A tryptophan on one of the target's strands offers its broad aromatic face to an antibody Fv, with a proline, a leucine and several charged side chains nearby. The target is the small subunit of assimilatory nitrite reductase [NAD(P)H], or possibly one domain of it.

Target sequence: MAGWEAVCRVGEIPEGEGRTFRIRGLEVAVFNDGGRFSAILDRCPHAGGSLGSGWVEDGTAVCPLHYWRFRLDDGRCVAGGGGGVPGFDCEVRDGRVWLST

Starting design: VH: QVQLQQSGPELVRPGVSVKISCKGSGHTSKVDLMHWVRQSHVKSLEWIGVIHLNTGETNYNQRFKGKATMTVDKSSSTAYLELARLTSEDSAIYYCSRFTVPGGKISRYWGQGTTLTVSS VL: DIMLTQSPLSLPVSLGDQASISCRSSQGSQYSEVYNNLEWYLQKPGQSPKLLIYKASNRASGVPDRFSGSGSGTDFILKISRVEAEDLGVYYCFQGLPDQFTFGGGTKLEIK

In silico complex, binder last:
Amino acid sequence: MAGWEAVCRVGEIPEGEGRTFRIRGLEVAVFNDGGRFSAILDRCPHAGGSLGSGWVEDGTAVCPLHYWRFRLDDGRCVAGGGGGVPGFDCEVRDGRVWLST
Amino acid sequence: QVQLQQSGPELVRPGVSVKISCKGSGHTSKVDLMHWVRQSHVKSLEWIGVIHLNTGETNYNQRFKGKATMTVDKSSSTAYLELARLTSEDSAIYYCSRFTVPGGKISRYWGQGTTLTVSS
Amino acid sequence: DIMLTQSPLSLPVSLGDQASISCRSSQGSQYSEVYNNLEWYLQKPGQSPKLLIYKASNRASGVPDRFSGSGSGTDFILKISRVEAEDLGVYYCFQGLPDQFTFGGGTKLEIK
Repeated sequence: MAGWEAVCRVGEIPEGEGRTFRIRGLEVAVFNDGGRFSAILDRCPHAGGSLGSGWVEDGTAVCPLHYWRFRLDDGRCVAGGGGGVPGFDCEVRDGRVWLST
Repeated sequence: QVQLQQSGPELVRPGVSVKISCKGSGHTSKVDLMHWVRQSHVKSLEWIGVIHLNTGETNYNQRFKGKATMTVDKSSSTAYLELARLTSEDSAIYYCSRFTVPGGKISRYWGQGTTLTVSS
Repeated sequence: DIMLTQSPLSLPVSLGDQASISCRSSQGSQYSEVYNNLEWYLQKPGQSPKLLIYKASNRASGVPDRFSGSGSGTDFILKISRVEAEDLGVYYCFQGLPDQFTFGGGTKLEIK
């Protein structure tokens, strides 16, 4: 896939968890939400915490230290001080998770 | 399935520091948090803070900044709580509470508690 | 400061009774039920707290189905459909809000 990079196999991100990948100088958190994979910027801009080190609740990524929450489908902050994080296109193909550059 | 083992009781004089340990075994979830909580007769349960056992990042209850320092030894899966400048108001049972999400399923379990007595 | 207010402070029951314990958060209702991280714990004498309910309504592993949690906004309830002797002790609610983690003051479930 042109402009896409495979970052892992599907099974490497357990249900309800995330993983942080470094892609072209960015840290990107990828989450498994019921078999649907989503990607958002890893570092929370308000506290600097790693969202990829947290978990998924009700379609949101949860910051494990401060409980700020960001919607997986658009990166909008829905619990905390507002704002959001950028999202990235994420697809599963041939048993692998792909991120768009 | 995982037991937390806390260090034994402490009897100390005011003004000193103490370091309480909490050792977990086995499970290696990427989401692996250790909360610290204390319980006294006067204030019941108080949240002290949380440390991420894989990243070492922390968040403290503002009331315990300057009092509590949380650290982790990742190689031994042991979390530490250091309490400074102790007074009789710090006498309490101190608990560690581990939070993990293996396979998307929330799991939380507690250590047995460490009794700290600060005698004047 | 966020406060969790539990009611009642003491709840005398007979075995087999239904029991209800209330937890009210001083935090405003800006969080939906989907985003509330409210937990219920039971602490028996001489023991550490044990998790019963997480995310307001989900039973933790190994917790009997006579325990149920509900609630929305700032008001949460723990129900026990038929109290057994092993259920006696002090119940605590715990709420994780952004940057704020707070325990309730406790509700003692005891025999009449």

All structures and binding changes here are computed, and none is measured in the lab. Binder residues are marked HC (heavy chain) or LC (light chain), and unmarked residues are the target's. Numbering is sequential along each chain. The starting design is the first lead.

Problem: Should HC proline 102 to glutamine and glycine 104 to asparagine, with LC tyrosine 35 to leucine and asparagine 37 to threonine, be avoided?

Solution: Not necessarily; predicted binding is about the same, and the lead stays. In CDR-L1, LC Leu35 keeps the Arg69 contact and adds Ala79, but LC Thr37 loses a hydrogen bond to Arg69. In CDR-H3, a backbone bond to Glu15 gives way to one from HC Gly103 to Glu17. Gains and losses may cancel.

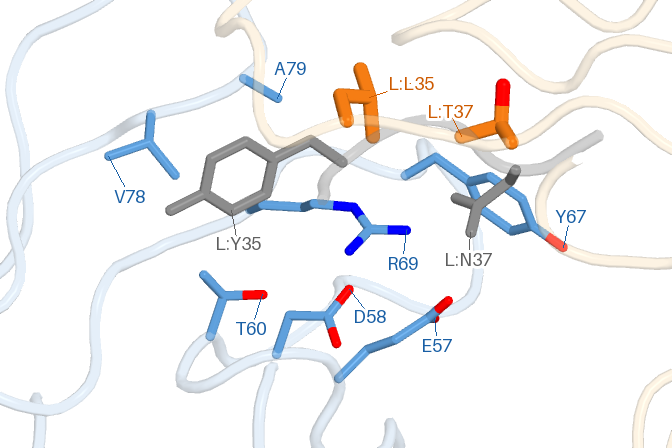
LC tyrosine 35 to leucine and asparagine 37 to threonine near Tyr67, Arg69 and Ala79, with old side chains gray, new ones orange and target residues blue. Only one of the repeated predictions is pictured each time, with dashes for its possible hydrogen bonds; only those that persist from model to model count as bonds in the text.

Problem: Does HC lysine 30 to tyrosine improve binding?

Solution: Yes, predicted binding improves, and this becomes the current lead. The CDR-H1 lysine holds its positive charge close to Arg19. Tyrosine lies against Arg19 and Ser53, and its backbone hydrogen-bonds to Glu17. Relief of charge repulsion probably helps.

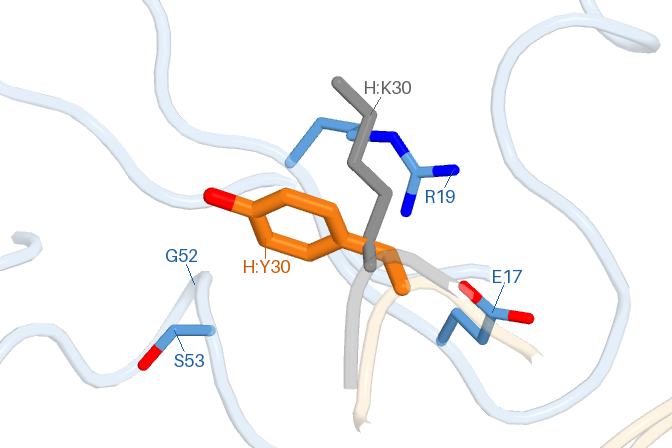
HC lysine 30 to tyrosine beside Glu17, Arg19 and Ser53.

Problem: Could HC tyrosine 30 to histidine and isoleucine 106 to arginine, with LC glutamine 30 to leucine, cost the binder some grip?

Solution: No, the predicted grip tightens, and all three carry forward. HC His30 stays against Arg19 and Ser53, trading the Glu17 bond for one to the Gly52 backbone. In CDR-H3, HC Arg106 turns a glancing contact with Glu57 into a salt bridge, despite nearby Arg69. LC Leu30 makes a new backbone bond with Gly80. Any of them could contribute.

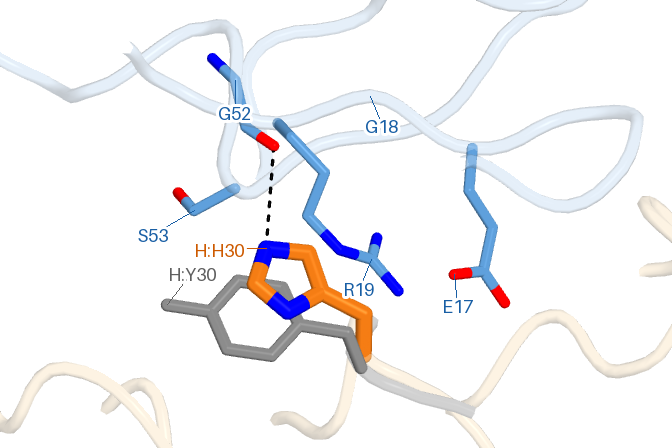
HC tyrosine 30 to histidine beside Arg19, Gly52 and Ser53.

Problem: Quick question: do HC valine 50 to glutamine, LC proline 98 to leucine and LC phenylalanine 101 to threonine make the binder bind better?

Solution: No, it is predicted to bind worse. HC Gln50 swaps nonpolar contact with Leu65 for hydrogen bonds to Pro64 and Tyr67. In CDR-L3, LC Leu98 touches Trp68 without the former backbone bond, and LC Thr101 leaves Tyr67. HC Glu57 also loses its salt bridge to Arg43. The new polar bonds apparently cannot cover these losses.

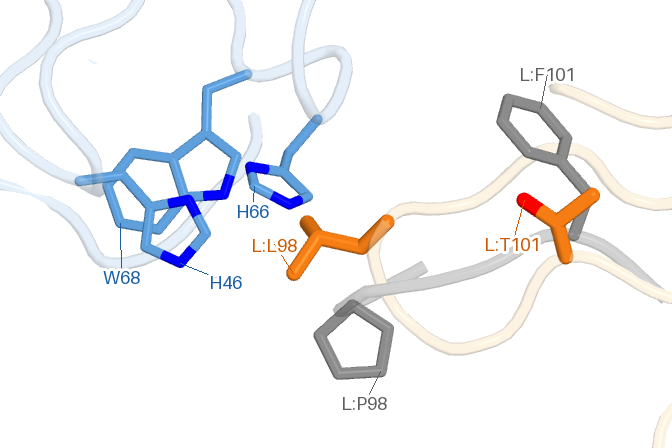
LC proline 98 to leucine and phenylalanine 101 to threonine near His66 and Trp68, with the old binder overlaid on the new pose.

Problem: Should HC phenylalanine 99 to methionine, with LC leucine 30 to glutamine and lysine 55 to glutamine, be avoided?

Solution: Not necessarily; the prediction is neutral, so the lead stands. HC Met99 still rests against Trp55. LC Gln30 lets go of Gly80, while LC Gln55, in CDR-L2, replaces a salt bridge to Asp58 with hydrogen bonds to Asp58 and Arg69, perhaps a fair exchange.

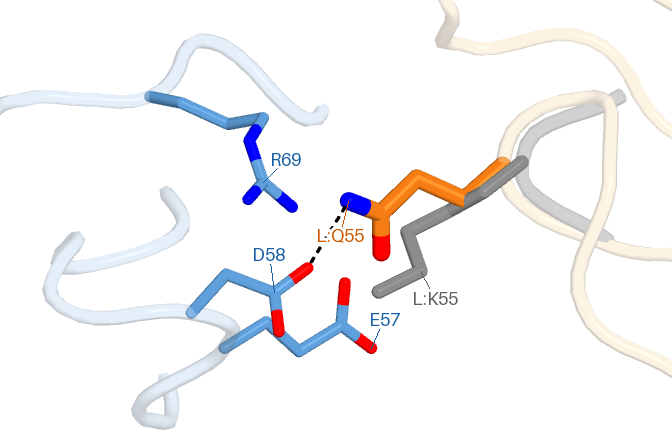
LC lysine 55 to glutamine beside Glu57, Asp58 and Arg69.

Problem: Do HC serine 29 to phenylalanine and histidine 30 to proline, with LC valine 34 to glycine and alanine 56 to valine, improve binding?

Solution: No, they make predicted binding worse. HC Pro30 touches Glu17 but gives up Arg19, Ser53 and the Gly52 bond, and proline has no hydrogen-bond donor to offer. The other new residues make no lasting target contact, so losing the histidine is a plausible, unproven cause.

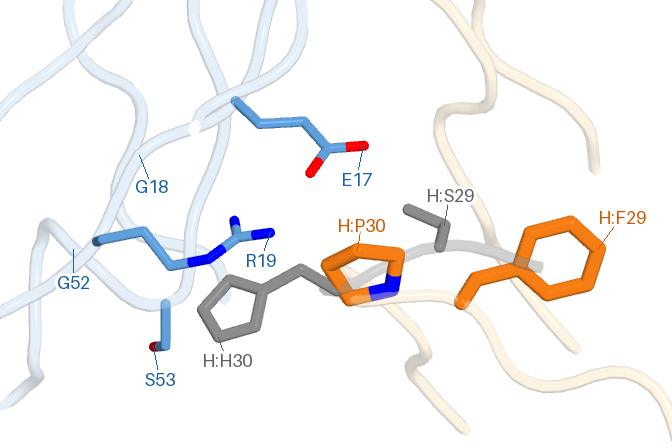
HC histidine 30 to proline and serine 29 to phenylalanine near Glu17, Arg19 and Ser53.

Problem: Could HC arginine 106 to leucine cost the binder some grip?

Solution: Yes, the modelled grip loosens. Leucine cannot form the salt bridge with Glu57 and finds no other partner. This lone mutation suggests that the bridge outweighs any repulsion from Arg69.

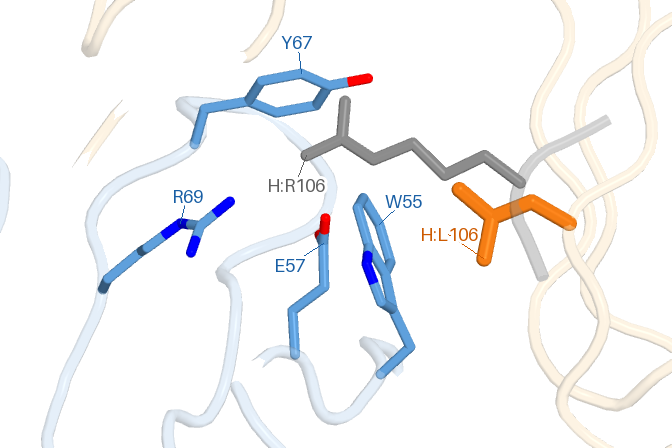
HC arginine 106 to leucine near Glu57 and Arg69.

Problem: Does LC leucine 97 to alanine make the binder bind better?

Solution: No, predicted binding stays about the same, and the mutation is not kept. This CDR-L3 leucine leans on Trp68, whereas alanine only grazes His66. Either the Trp68 contact matters little or a new one between LC Tyr35 and Asp58 compensates.

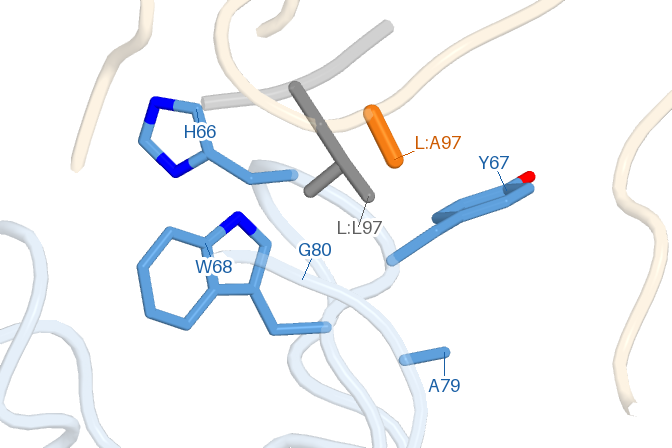
LC leucine 97 to alanine near His66 and Trp68.

Problem: Should HC histidine 52 to serine be avoided?

Solution: Yes, predicted binding drops. The CDR-H2 histidine fits against Ser53 and Pro64 and hydrogen-bonds to the Ser53 backbone. Serine, which just brushes Leu65, is probably too short for either job.

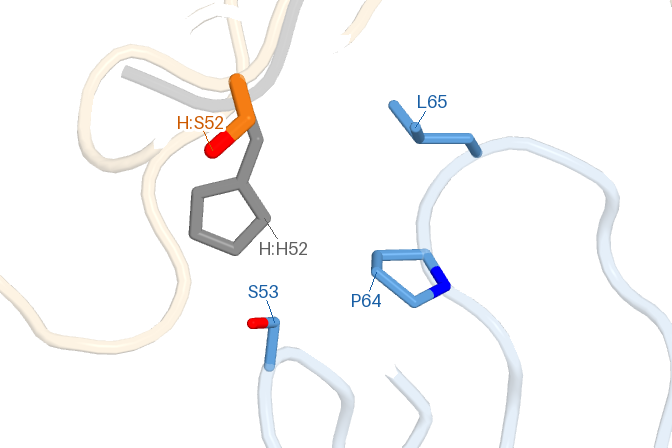
HC histidine 52 to serine near Ser53, Pro64 and Leu65.

Problem: Do HC glutamate 57 to histidine and arginine 106 to lysine, with LC glutamate 39 to isoleucine and leucine 97 to glutamine, improve binding?

Solution: No, predicted binding is far worse. HC His57, in CDR-H2, loses the salt bridge to Arg43 and a bond to the Ser50 backbone. HC Lys106 stays positive but touches the target's Glu57 without bridging to it. LC Gln97 leaves Trp68, and LC position 39 has no stable target contact either way. The broken charge pairs are likely causes, though neither is isolated here.

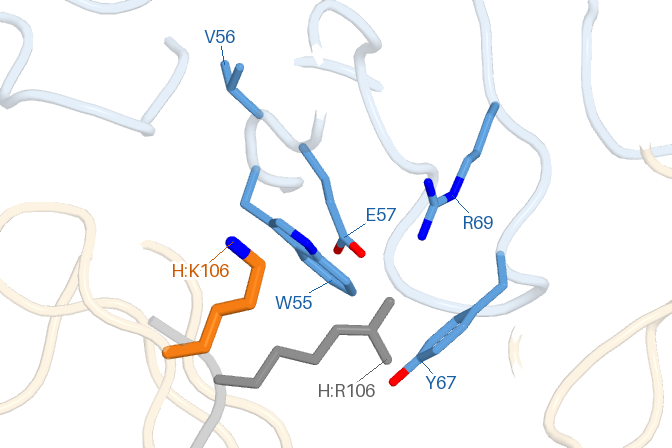
HC arginine 106 to lysine near the target's Glu57, Tyr67 and Arg69.

Problem: Could HC arginine 108 to leucine cost the binder some grip?

Solution: No, the predicted grip stays as before, and so does the lead. This CDR-H3 arginine only skims Tyr67 and leucine makes no lasting contact, so there seems little to lose.

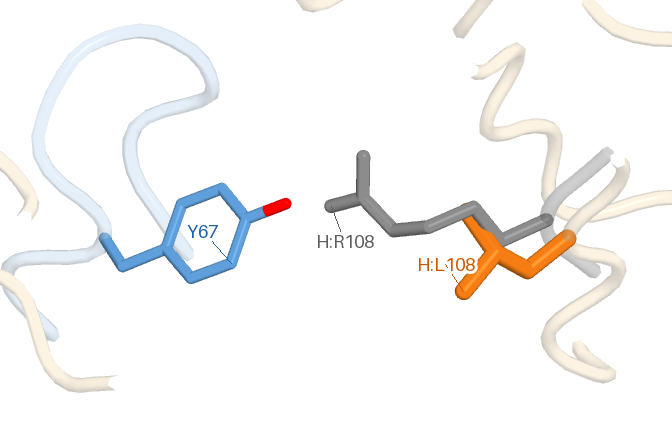
HC arginine 108 to leucine near Tyr67.

Problem: Quick question: does HC leucine 33 to aspartate make the binder bind better?

Solution: No, it is predicted to bind far worse. The CDR-H1 leucine sits against Pro64, which aspartate hardly reaches, and LC Asp99 loses its hydrogen bond to His46. A short, charged side chain is probably a poor match for proline's nonpolar ring.

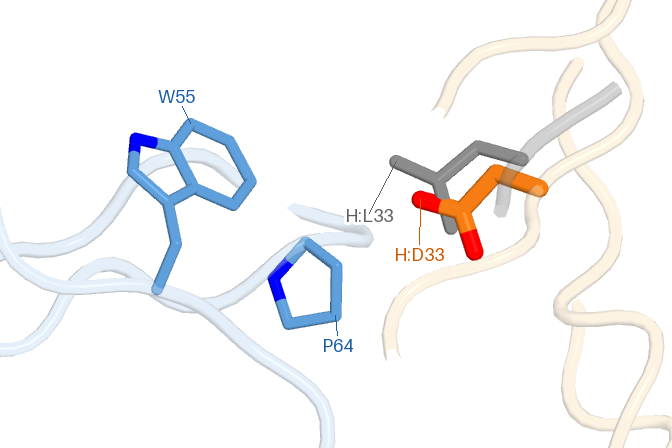
HC leucine 33 to aspartate near Trp55 and Pro64.

Problem: Should HC phenylalanine 99 to histidine be avoided?

Solution: Not necessarily; it is predicted to be neutral and is not adopted. Histidine keeps the Trp55 contact, meets Tyr67 and hydrogen-bonds to it. An added bond need not bring a gain, perhaps because burying a polar ring has its own cost.

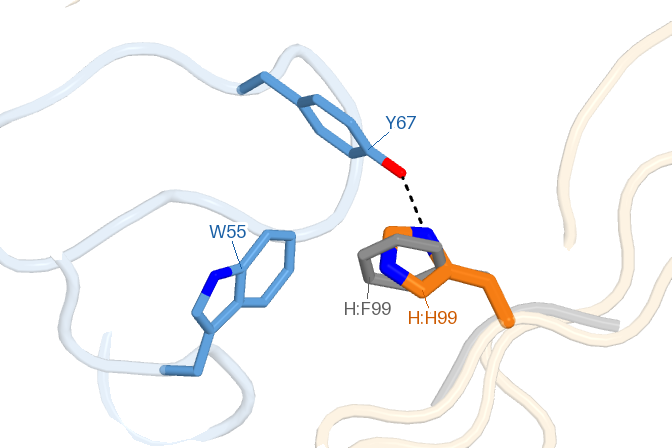
HC phenylalanine 99 to histidine beside Trp55 and Tyr67.

Problem: Do HC serine 29 to alanine and phenylalanine 99 to alanine, with LC valine 34 to glycine and asparagine 37 to aspartate, improve binding?

Solution: Yes, predicted binding rises, and all four enter the current lead. Their own contacts do not explain it: HC Ala99 gives up Trp55, LC Asp37 leaves Tyr67 and sits near the like-charged Glu57, and the other two have no settled contact. However, HC His30 gains contact with Glu17 and hydrogen bonds to Arg19 and the Gly18 backbone, so the loops may seat better.

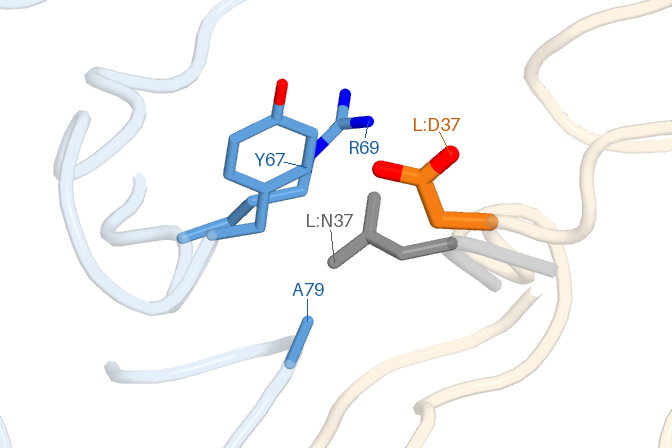
LC asparagine 37 to aspartate near Tyr67, Arg69 and Ala79.

Problem: Could HC leucine 33 to proline cost the binder some grip?

Solution: Yes, the predicted grip loosens sharply. Proline still touches Pro64, but HC His30 loses its Gly18 bond and HC Asn59 no longer nestles against Leu65. Being nonpolar seems insufficient here; leucine's shape and backbone freedom may matter too.

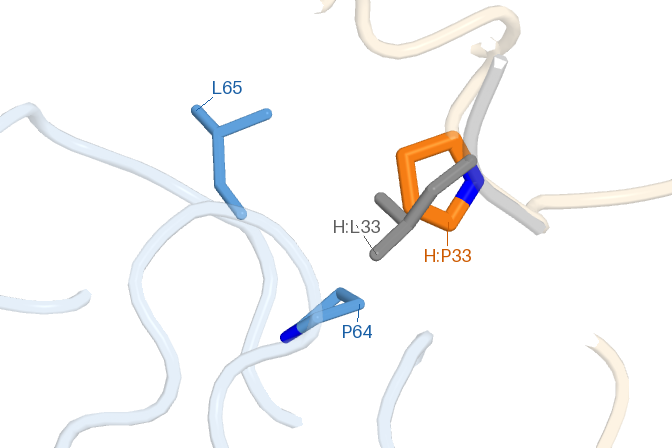
HC leucine 33 to proline near Pro64 and Leu65, with the old binder overlaid on the new pose.

Problem: Do HC leucine 33 to phenylalanine and asparagine 59 to aspartate, with LC leucine 30 to threonine and tyrosine 35 to arginine, make the binder bind better?

Solution: No, predicted binding falls steeply. HC Phe33 keeps the Pro64 contact, but HC Asp59, in CDR-H2, loses hydrogen bonds to His66 and the Leu65 backbone, possibly for want of asparagine's amide donor. LC Thr30 releases Gly80, and LC Arg35 abandons Thr60 and Val78. No single mutation can be blamed.

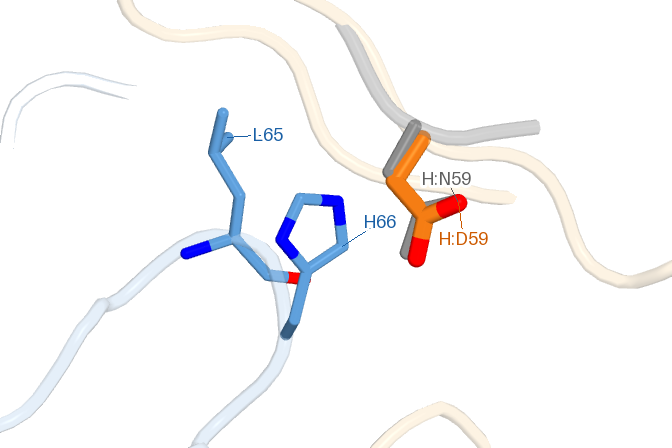
HC asparagine 59 to aspartate beside Leu65 and His66.

Problem: Should LC tyrosine 31 to arginine, tyrosine 35 to histidine, aspartate 37 to glycine and aspartate 99 to threonine be avoided?

Solution: As a set, yes; predicted binding drops greatly and the pose shifts. LC Arg31 moves from Ala79 to Tyr67, LC His35 loses Thr60 and Val78, and LC Thr99 loses the His46 bond. LC Gly37 removes a charge near Glu57, apparently without making up for this. HC Asn59 also parts from His66, so the disruption reaches both chains.

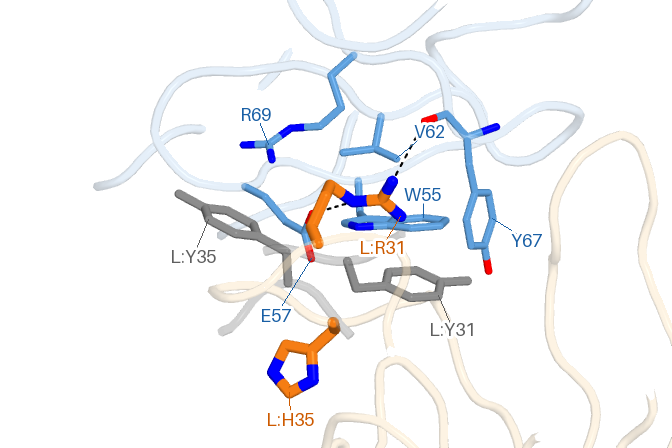
LC tyrosine 35 to histidine and tyrosine 31 to arginine near Glu57, Tyr67 and Arg69, with the old binder overlaid on the new pose.

Problem: Does LC aspartate 99 to glutamate improve binding?

Solution: No, the prediction is roughly neutral, and the lead stays. The longer CDR-L3 side chain rests against His46 instead of hydrogen-bonding to it, which suggests that this bond is replaceable.

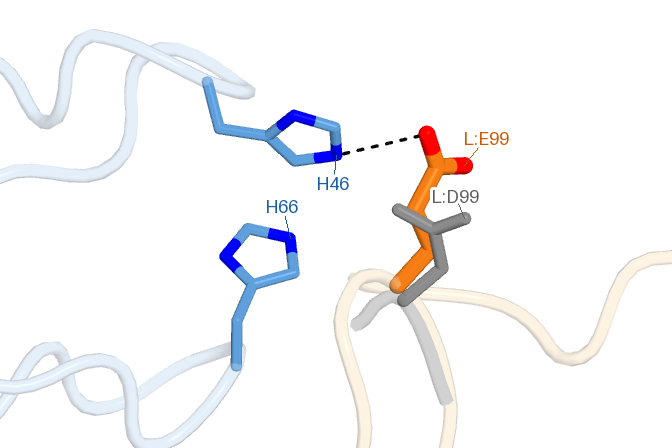
LC aspartate 99 to glutamate beside His46 and His66.

The best design is the current lead, carrying HC Ala29, His30, Ala99 and Arg106 with LC Leu30, Gly34 and Asp37. It is predicted to bind far better than the start, with a confidently modelled interface.

Final design: VH: QVQLQQSGPELVRPGVSVKISCKGSGHTAHVDLMHWVRQSHVKSLEWIGVIHLNTGETNYNQRFKGKATMTVDKSSSTAYLELARLTSEDSAIYYCSRATVPGGKRSRYWGQGTTLTVSS VL: DIMLTQSPLSLPVSLGDQASISCRSSQGSLYSEGYNDLEWYLQKPGQSPKLLIYKASNRASGVPDRFSGSGSGTDFILKISRVEAEDLGVYYCFQGLPDQFTFGGGTKLEIK

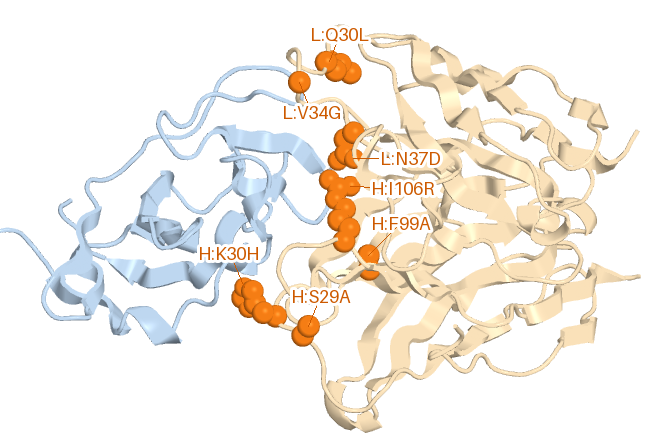
The final complex, with the target pale blue, the binder pale orange and side chains that differ from the start as orange spheres.

The predictions favor leucine at HC 33 against Pro64, histidine at HC 52 against Ser53, and arginine at HC 106 paired with the target's Glu57. Beside Arg19, they favor an uncharged, hydrogen-bonding ring at HC 30. Evidence from combined mutations also supports keeping HC Glu57 for Arg43, HC Val50 and Asn59 for Leu65 and His66, LC Phe101 for Tyr67, and the LC tyrosines 31 and 35 by Val78 and Ala79. HC Val31 and Val101 cover Trp55, while HC 99, HC 108, LC 97 and LC 99 tolerate some change. The predictions argue against lysine beside Arg19, shortening HC 52, breaking the heavy chain's salt bridges and, above all, aspartate or proline at HC 33.